# Reshaping a nanobody against Alba

A methionine on one helix of Alba, a DNA/RNA-binding protein from the TACK group of archaea, offers its flexible, nonpolar side chain to the nanobody studied here. All structures are computed, and every judgement about binding rests on a prediction of the interface, with nothing measured.

Target sequence: MSESSEAVILVGRKPTMNYVLATTMPLTEGKKVVLKARGRAISKAVDVAQVVTRRFIKEADIESINIGTEEGRVGQDGRPRSVSTIEITIAPKKGSKKK

Starting nanobody: EVQLVESGGGLVQPGGSLRLSCAASGRISDFFLMAWYRQAPGKGRELVAGIPQDGITQYADSVKGRFTISRDNAKNTLYLQMNSLRPEDTAVYYCVAYRGRSDDDSDEFGITGEYWGQGTLVTVSS

Structure prediction before any mutation:
């Protein structure tokens, strides 16, 4: 599958607005954005997607949302732990859907 | 009411530098985000650089390493230092400020005001 122009943003501990800014920039350049987050950062990733599409680039569209599990990650107690994951793909805009 | 006034645009040769300024009528530390957008002829607006309240700057890939956004709270001014200019940087540059709240893990995040300057033209040409 060919890679189109897209940016990947790993949502972590920075304030939400930092990720909103990082997401908005490639969208204004016409690139898709994939927001990736794990565990507690998932809520922030959803917030970022909503703020970007509702307030910054209103014509942008949330194209897909994929949830999953990351296996085998070692926690602070030294034991492997599973953690939930999310990938949110945002398209910069358009009548991309079939007509 | 907030007013933003850009200055510093002009004609410059490829490889040259310009510094854009944006004077604000309101206290710039009160905006949770200030940014520079640009619009080239025949193209949509592009977010070029941003500086949130926490001061962690972010840049579009097309300008990273060449442009620097900064602010001077004492002068109430936002800057864009543009180095190694290319013809593709030719555009009208706009200063933008967003009023609102941004908070981690809170649904109180919201934009209550969005303010744009009138723009300053940057032309990069031989």
């Amino acid at each position: 599958m060919s890679e189109s122009s897209e940016a990947v943003i790993l949502v972590g501990r920075k304030p939400t607005m930092n990720y909103v800014l990082a997401t908005t920039m490639p969208l204004t350049e016409g690139k898709k954005v994939v927001l990736k987050a794990r565990g507690r950062a998932i809520s922030k990733a959803v917030d970022v997607a909503q703020v970007v599409t509702r307030r910054f680039i209103k014509e942008a569209d949330i194209e897909s949302i994929n949830i999953g599990t990351e296996e085998g990650r070692v926690g602070q107690d030294g034991r492997p732990r599973s953690v939930s994951t999310i990938e949110i793909t945002i398209a910069p805009k358009k009548g991309s859907k079939k007509k | 009411e907030v007013q933003l006034v850009e200055s510093g645009g002009g004609l410059v040769q490829p490889g040259g530098s310009l510094r854009l300024s944006c004077a604000a009528s309101g206290r710039i530390s009160d905006f949770f985000l200030m940014a520079w957008y640009r619009q080239a002829p025949g193209k949509g607006r592009e977010l070029v650089a941003g500086i949130p309240q926490d001061g962690i700057t972010q840049y579009a890939d097309s300008v990273k390493g060449r442009f620097t956004i900064s602010r001077d709270n004492a002068k109430n001014t936002l800057y864009l230092q543009m180095n190694s200019l290319r013809p593709e940087d030719t555009a009208v540059y706009y200063c933008v400020a967003y009023r609102g709240r941004s908070d981690d893990d809170s649904d109180e995040f919201g934009i209550t005001g969005e303010y744009w300057g009138q723009g300053t033209l940057v032309t990069v040409s031989s």

Numbering runs sequentially along each chain, without an antibody scheme. The methionine is Alba's M17, initially contacted by the binder's F32, L33 and F109. Each mutant is made from, and compared with, the best design so far, called the template.

## D104N

In CDR3, the binder's D104 forms a salt bridge with Alba's K44. Replacing it with neutral asparagine leaves predicted affinity about the same. N104 finds no lasting partner, suggesting that the bridge contributes little. The template is unchanged.

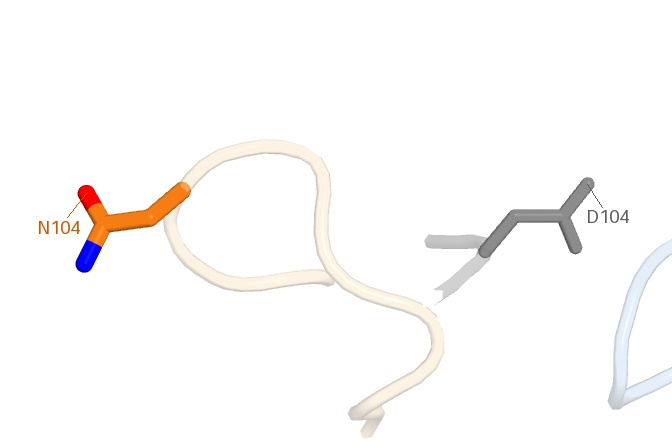
D104N is shown with the old binder laid onto the new pose, the old side chain gray and the new one orange; target residues, blue elsewhere, are too distant to draw. These views use one predicted model apiece and draw its polar contacts as dashes; some don't hold up in repeat predictions, and the text doesn't count them.

## I56D

The binder's I56, in CDR2, only grazes Alba's N18. Aspartate here is predicted to improve binding. It forms a salt bridge with the target's K14, probably putting an underused position to work. I56D enters the template.

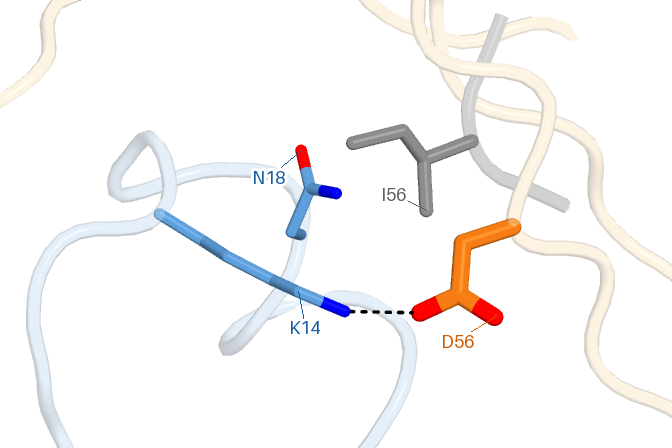
I56D beside Alba's K14 and N18.

## F32N + T57I

F32 in CDR1 rests against Alba's M17, while T57 in CDR2 has no stable target contact. With both mutations, the modelled interaction gets stronger, and the pair is carried forward.

N32 still meets M17. The binder's D103 gains hydrogen bonds to Alba's T16, including its backbone, while the binder's D54 loses one to the target's N18. The new bonds may explain the gain, but neither mutation can be credited alone.

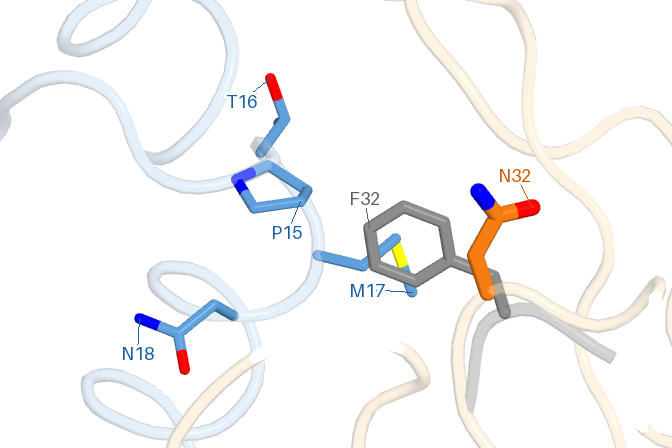
F32N with Alba's P15, T16, M17 and N18.

## Q58F

Q58 in CDR2 lies against Alba's L21, A22 and M25. Phenylalanine brings a large predicted loss, and the complex can no longer be modelled with confidence. Although this helical patch is nonpolar, a rigid ring may not fit where flexible glutamine does.

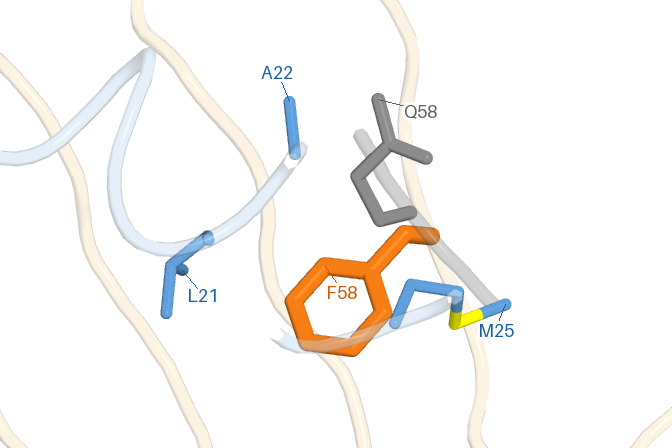
Q58F with Alba's L21, A22 and M25.

## L33Y

L33 in CDR1 sits among Alba's hydrophobic M17, L21 and F56. Predicted affinity falls sharply with tyrosine, and no reliable binding arrangement emerges. The larger ring and its polar hydroxyl are probably hard to accommodate there.

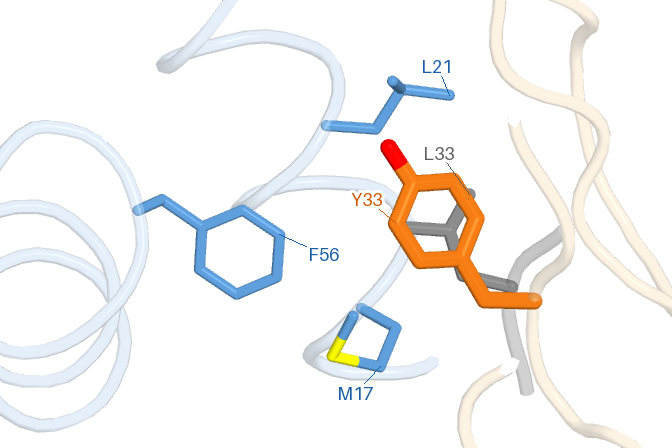
L33Y with Alba's M17, L21 and F56.

## D54F + Y59W

Both CDR2 residues make only glancing contacts, D54 with Alba's P15 and N18, and Y59 with its M25. The modelled interface deteriorates in this mutant. F54 makes a backbone hydrogen bond to N18, and W59 merely brushes the target's M25 and E29. The added aromatic bulk seems to find little useful packing.

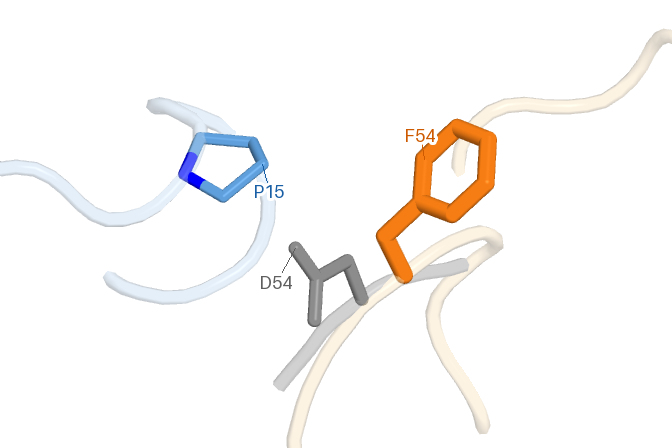
D54F beside Alba's P15.

## L33M + G50F

The binder's L33 contacts Alba's M17, L21 and F56, while G50 in CDR2 just reaches the target's L21 and M25. Together, these mutations are predicted to impair binding severely.

M33 now meets Alba's N18 and L21, and F50 covers its L21, A22 and M25. The nanobody shifts, losing its salt bridge to K14 and packing by its own N32 and P52. A ring in place of glycine plausibly pushes it out of position.

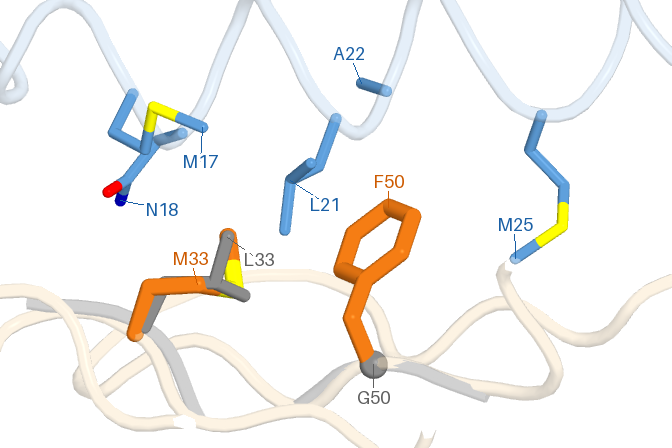
L33M + G50F near Alba's M17, N18, L21, A22 and M25, with the old binder laid onto the new pose.

## Q58N + I111Y

The binder's Q58 spans Alba's L21, A22 and M25, and I111 in CDR3 nestles against the target's M17, V51, R55 and F56. The modelled interaction gets much weaker when both change.

Y111 keeps the same partners, but the shorter N58 reaches only L21. The binder's L33 also leaves F56, and the hydrogen bonds to Alba's T16 disappear. Lost reach at 58, extra bulk at 111, or both could be responsible.

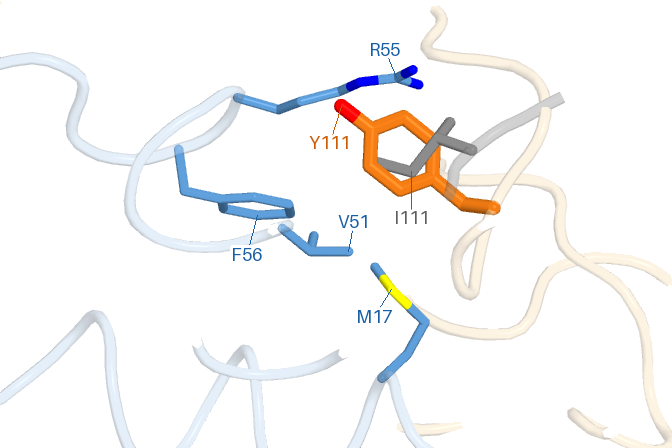
I111Y with Alba's M17, V51, R55 and F56.

## L33V + Y98V

The binder's L33 touches Alba's M17, L21 and F56, sharing the last with Y98 in CDR3. Valine at both positions causes a large predicted loss.

V33 retains only M17, while V98 contacts M17 and F56. The bonds to Alba's T16 vanish, although framework residues Y37 and E46 gain contacts with the target's F56 and T28, respectively. The smaller side chains probably fill the hydrophobic centre less well.

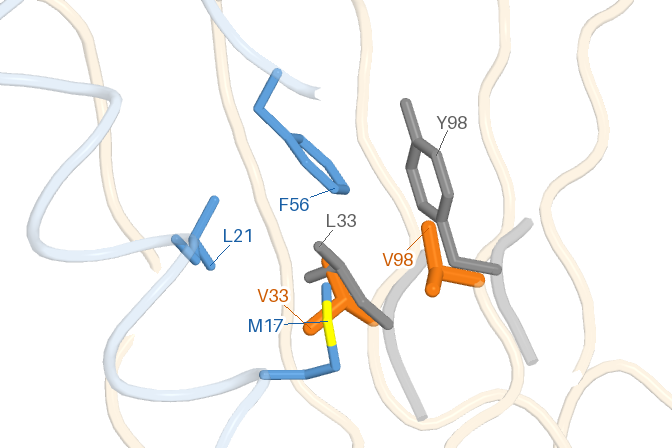
L33V + Y98V with Alba's M17, L21 and F56.

## L33V + D103M

Here the same leucine mutation accompanies replacement of CDR3's D103, which hydrogen-bonds to Alba's T16. Predicted affinity falls.

V33 touches the target's M17 and N18, and M103 has no settled contact. The binder's N32 changes partners, and its E108 gains a salt bridge with Alba's R55, but the bridge to K14 is lost. Reduced packing and missing polar anchors may both contribute.

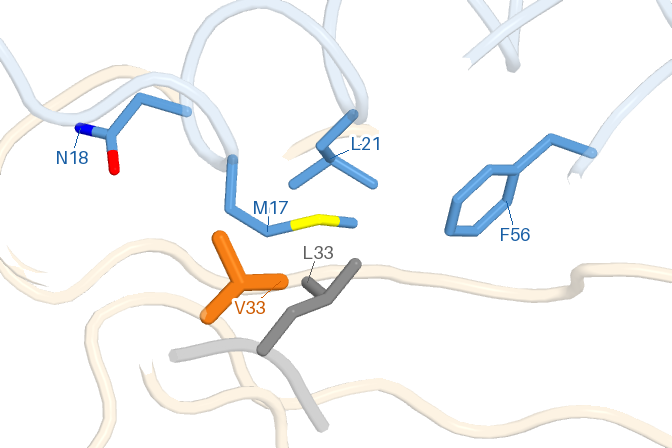
L33V with Alba's M17, N18, L21 and F56.

## I51R + F109L

I51 in CDR2 skims Alba's L21, while F109 in CDR3 leans on the target's D47, Q50 and V51. This pair is predicted to impair binding. Both new residues keep those contacts, yet the binder's D103 loses its bonds to Alba's T16. An indirect change in loop shape is possible, though the contacts do not settle the cause.

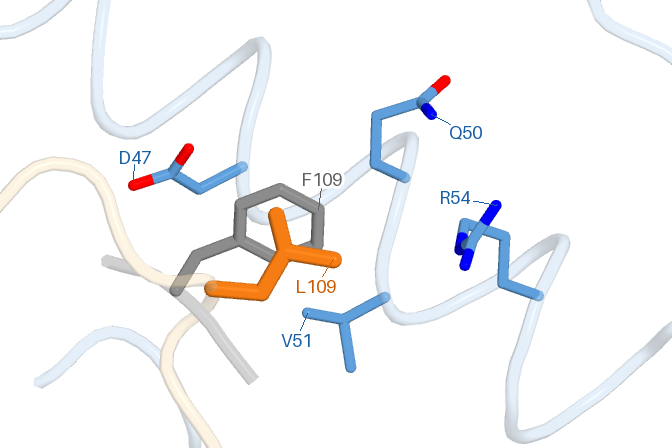
F109L with Alba's D47, Q50, V51 and R54.

## Q58Y + G110E

The binder's Q58 covers Alba's L21, A22 and M25, and G110 in CDR3 lightly touches the target's V51. After both mutations, the modelled interface deteriorates greatly.

Y58 keeps the same neighbours, E110 has no persistent contact, and the bonds to Alba's T16 are lost. The ring may fit poorly, as suspected for Q58F, or replacing glycine may strain CDR3.

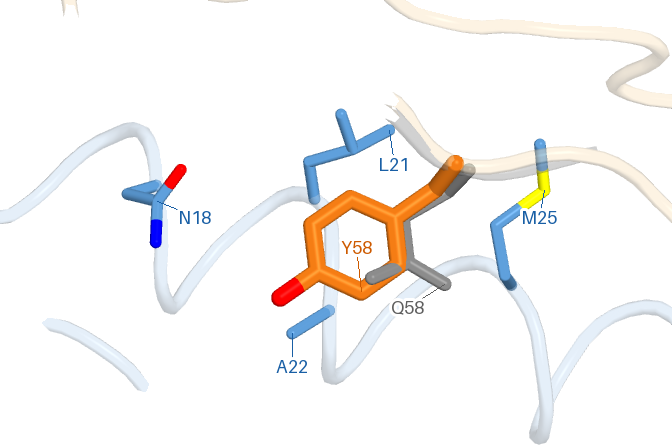
Q58Y with Alba's N18, L21, A22 and M25.

## F109L + E114D

Within CDR3, F109 contacts Alba's D47, Q50 and V51, and E114 forms a salt bridge with the target's R55. The result is a predicted loss.

L109 retains its partners, but D114 hardly reaches R55, and the bonds to Alba's T16 go. Aspartate is one methylene shorter than glutamate, which likely costs the bridge, although the leucine may also matter.

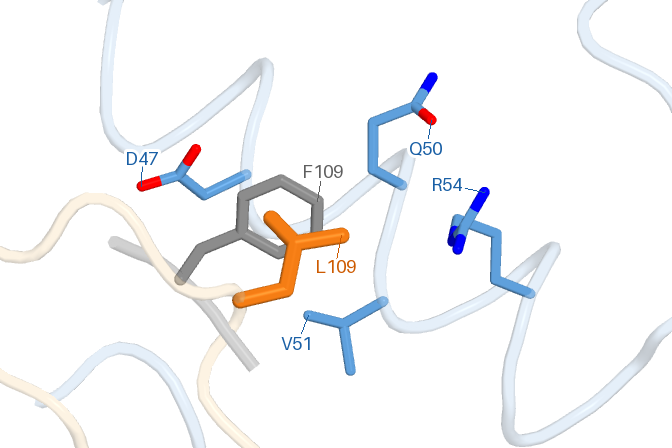
F109L beside Alba's D47, Q50, V51 and R54.

## D54E + S102D

D54 in CDR2 sits at the edge of Alba's P15 and N18, while S102 in CDR3 has no regular partner. Predicted affinity rises, and this mutant becomes the template.

The longer E54 settles against P15, and D102 takes over from the binder's D103 in hydrogen-bonding to Alba's T16 and its backbone. Better reach, a better placed carboxylate, or both may account for the gain.

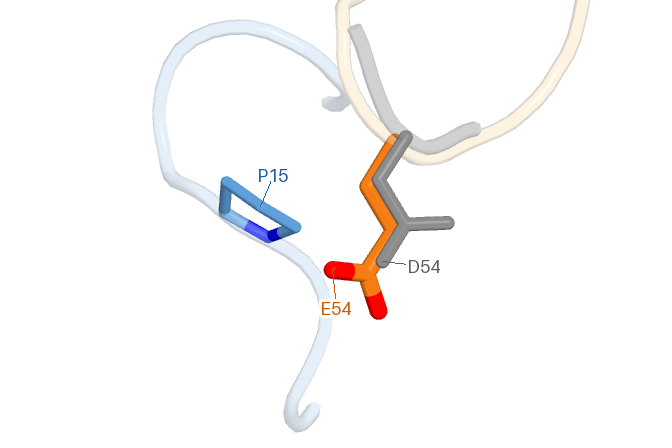
D54E beside Alba's P15.

## E54A + Y98Q

The binder's E54 rests on Alba's P15, and its Y98 now lies against the target's M17 and F56. Mutating both gives a large predicted loss, with no trustworthy model of the complex. New contacts cannot be read, but alanine lacks reach and glutamine lacks an aromatic face, so lost packing is a reasonable guess.

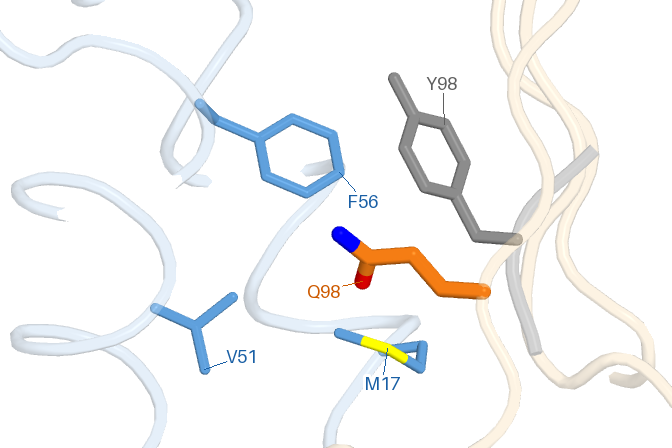
Y98Q with Alba's M17, V51 and F56.

## Q58N + I111Y on the current template

In this background, the binder's Q58 still meets Alba's L21, A22 and M25, while its I111 contacts the target's M17, V51 and R55. Predicted affinity again falls steeply.

Y111 keeps its partners, and N58 loses A22. Nearby in CDR2, P52 and E54 lose packing, and a backbone hydrogen bond to Alba's N18 passes from D56 to E54. The pair appears to disturb how this loop sits.

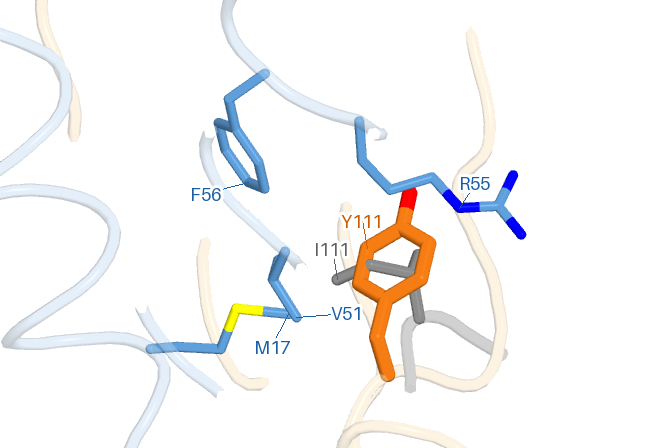
I111Y beside Alba's M17, V51, R55 and F56.

## Y98F + I111F

In CDR3, Y98 touches Alba's M17 and F56, and I111 touches the target's M17, V51 and R55. With phenylalanine at both, the modelled interaction gets weaker.

F98 preserves its contacts, whereas F111 keeps R55 but trades M17 and V51 for F56. The binder's Q58 also loses Alba's M25. A poor ring fit at 111 is plausible, but a role for the missing hydroxyl at 98 cannot be excluded.

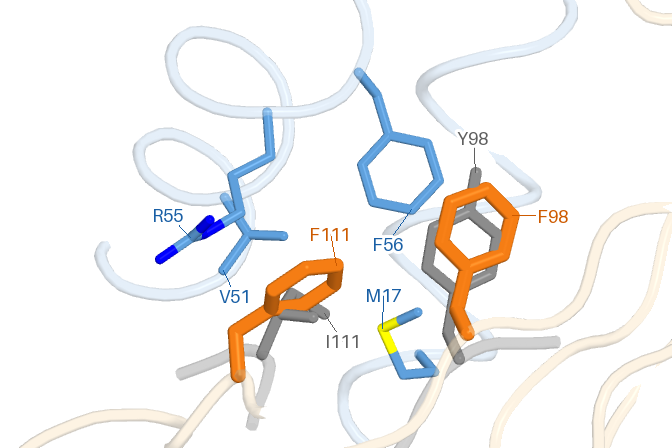
Y98F + I111F with Alba's M17, V51, R55 and F56.

## F109Q

The binder's F109 now lies across Alba's T16, M17, D47 and V51. Glutamine here is predicted to impair binding. Q109 only grazes the target's D47, Q50 and V51, suggesting that a slim polar side chain cannot replace the ring's broad surface.

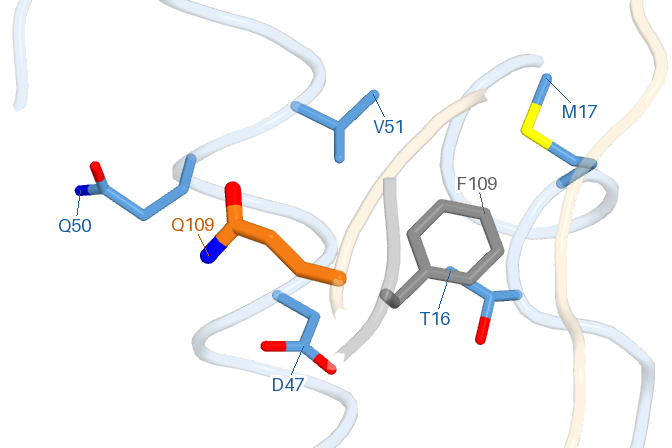
F109Q with Alba's T16, M17, D47, Q50 and V51.

## The resulting design and what Alba wants

The best design carries F32N + D54E + I56D + T57I + S102D. It shows a large predicted gain over the start, and its interface is modelled with confidence.

Final nanobody: EVQLVESGGGLVQPGGSLRLSCAASGRISDFNLMAWYRQAPGKGRELVAGIPQEGDIQYADSVKGRFTISRDNAKNTLYLQMNSLRPEDTAVYYCVAYRGRDDDDSDEFGITGEYWGQGTLVTVSS

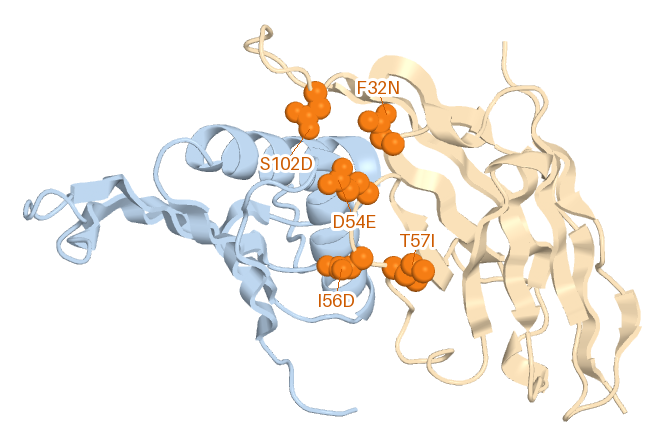
The final complex, with Alba pale blue, the nanobody pale orange and side chains that differ from the start as orange spheres.

The predictions favor a closely fitted nonpolar centre over Alba's M17, L21, V51 and F56. The binder supplies it with medium-sized aliphatic side chains at L33 and I111 and aromatic rings at Y98 and F109. Its Q58 provides a long, flexible side chain along the target's L21, A22 and M25.

Around that centre, the models favor well placed acidic residues on the binder: D56 for Alba's K14, D102 for its T16, E114 for its R55, and E54 against its P15. A salt bridge is not automatically valuable, since the one to the target's K44 appears dispensable.

The clearest changes to avoid in the binder are tyrosine at 33, phenylalanine at 58 and glutamine at 109, each tested alone. Paired mutations also caution, less directly, against rings at 50 or 111, shorter side chains at 33, 58 or 114, and removing the ring at 98.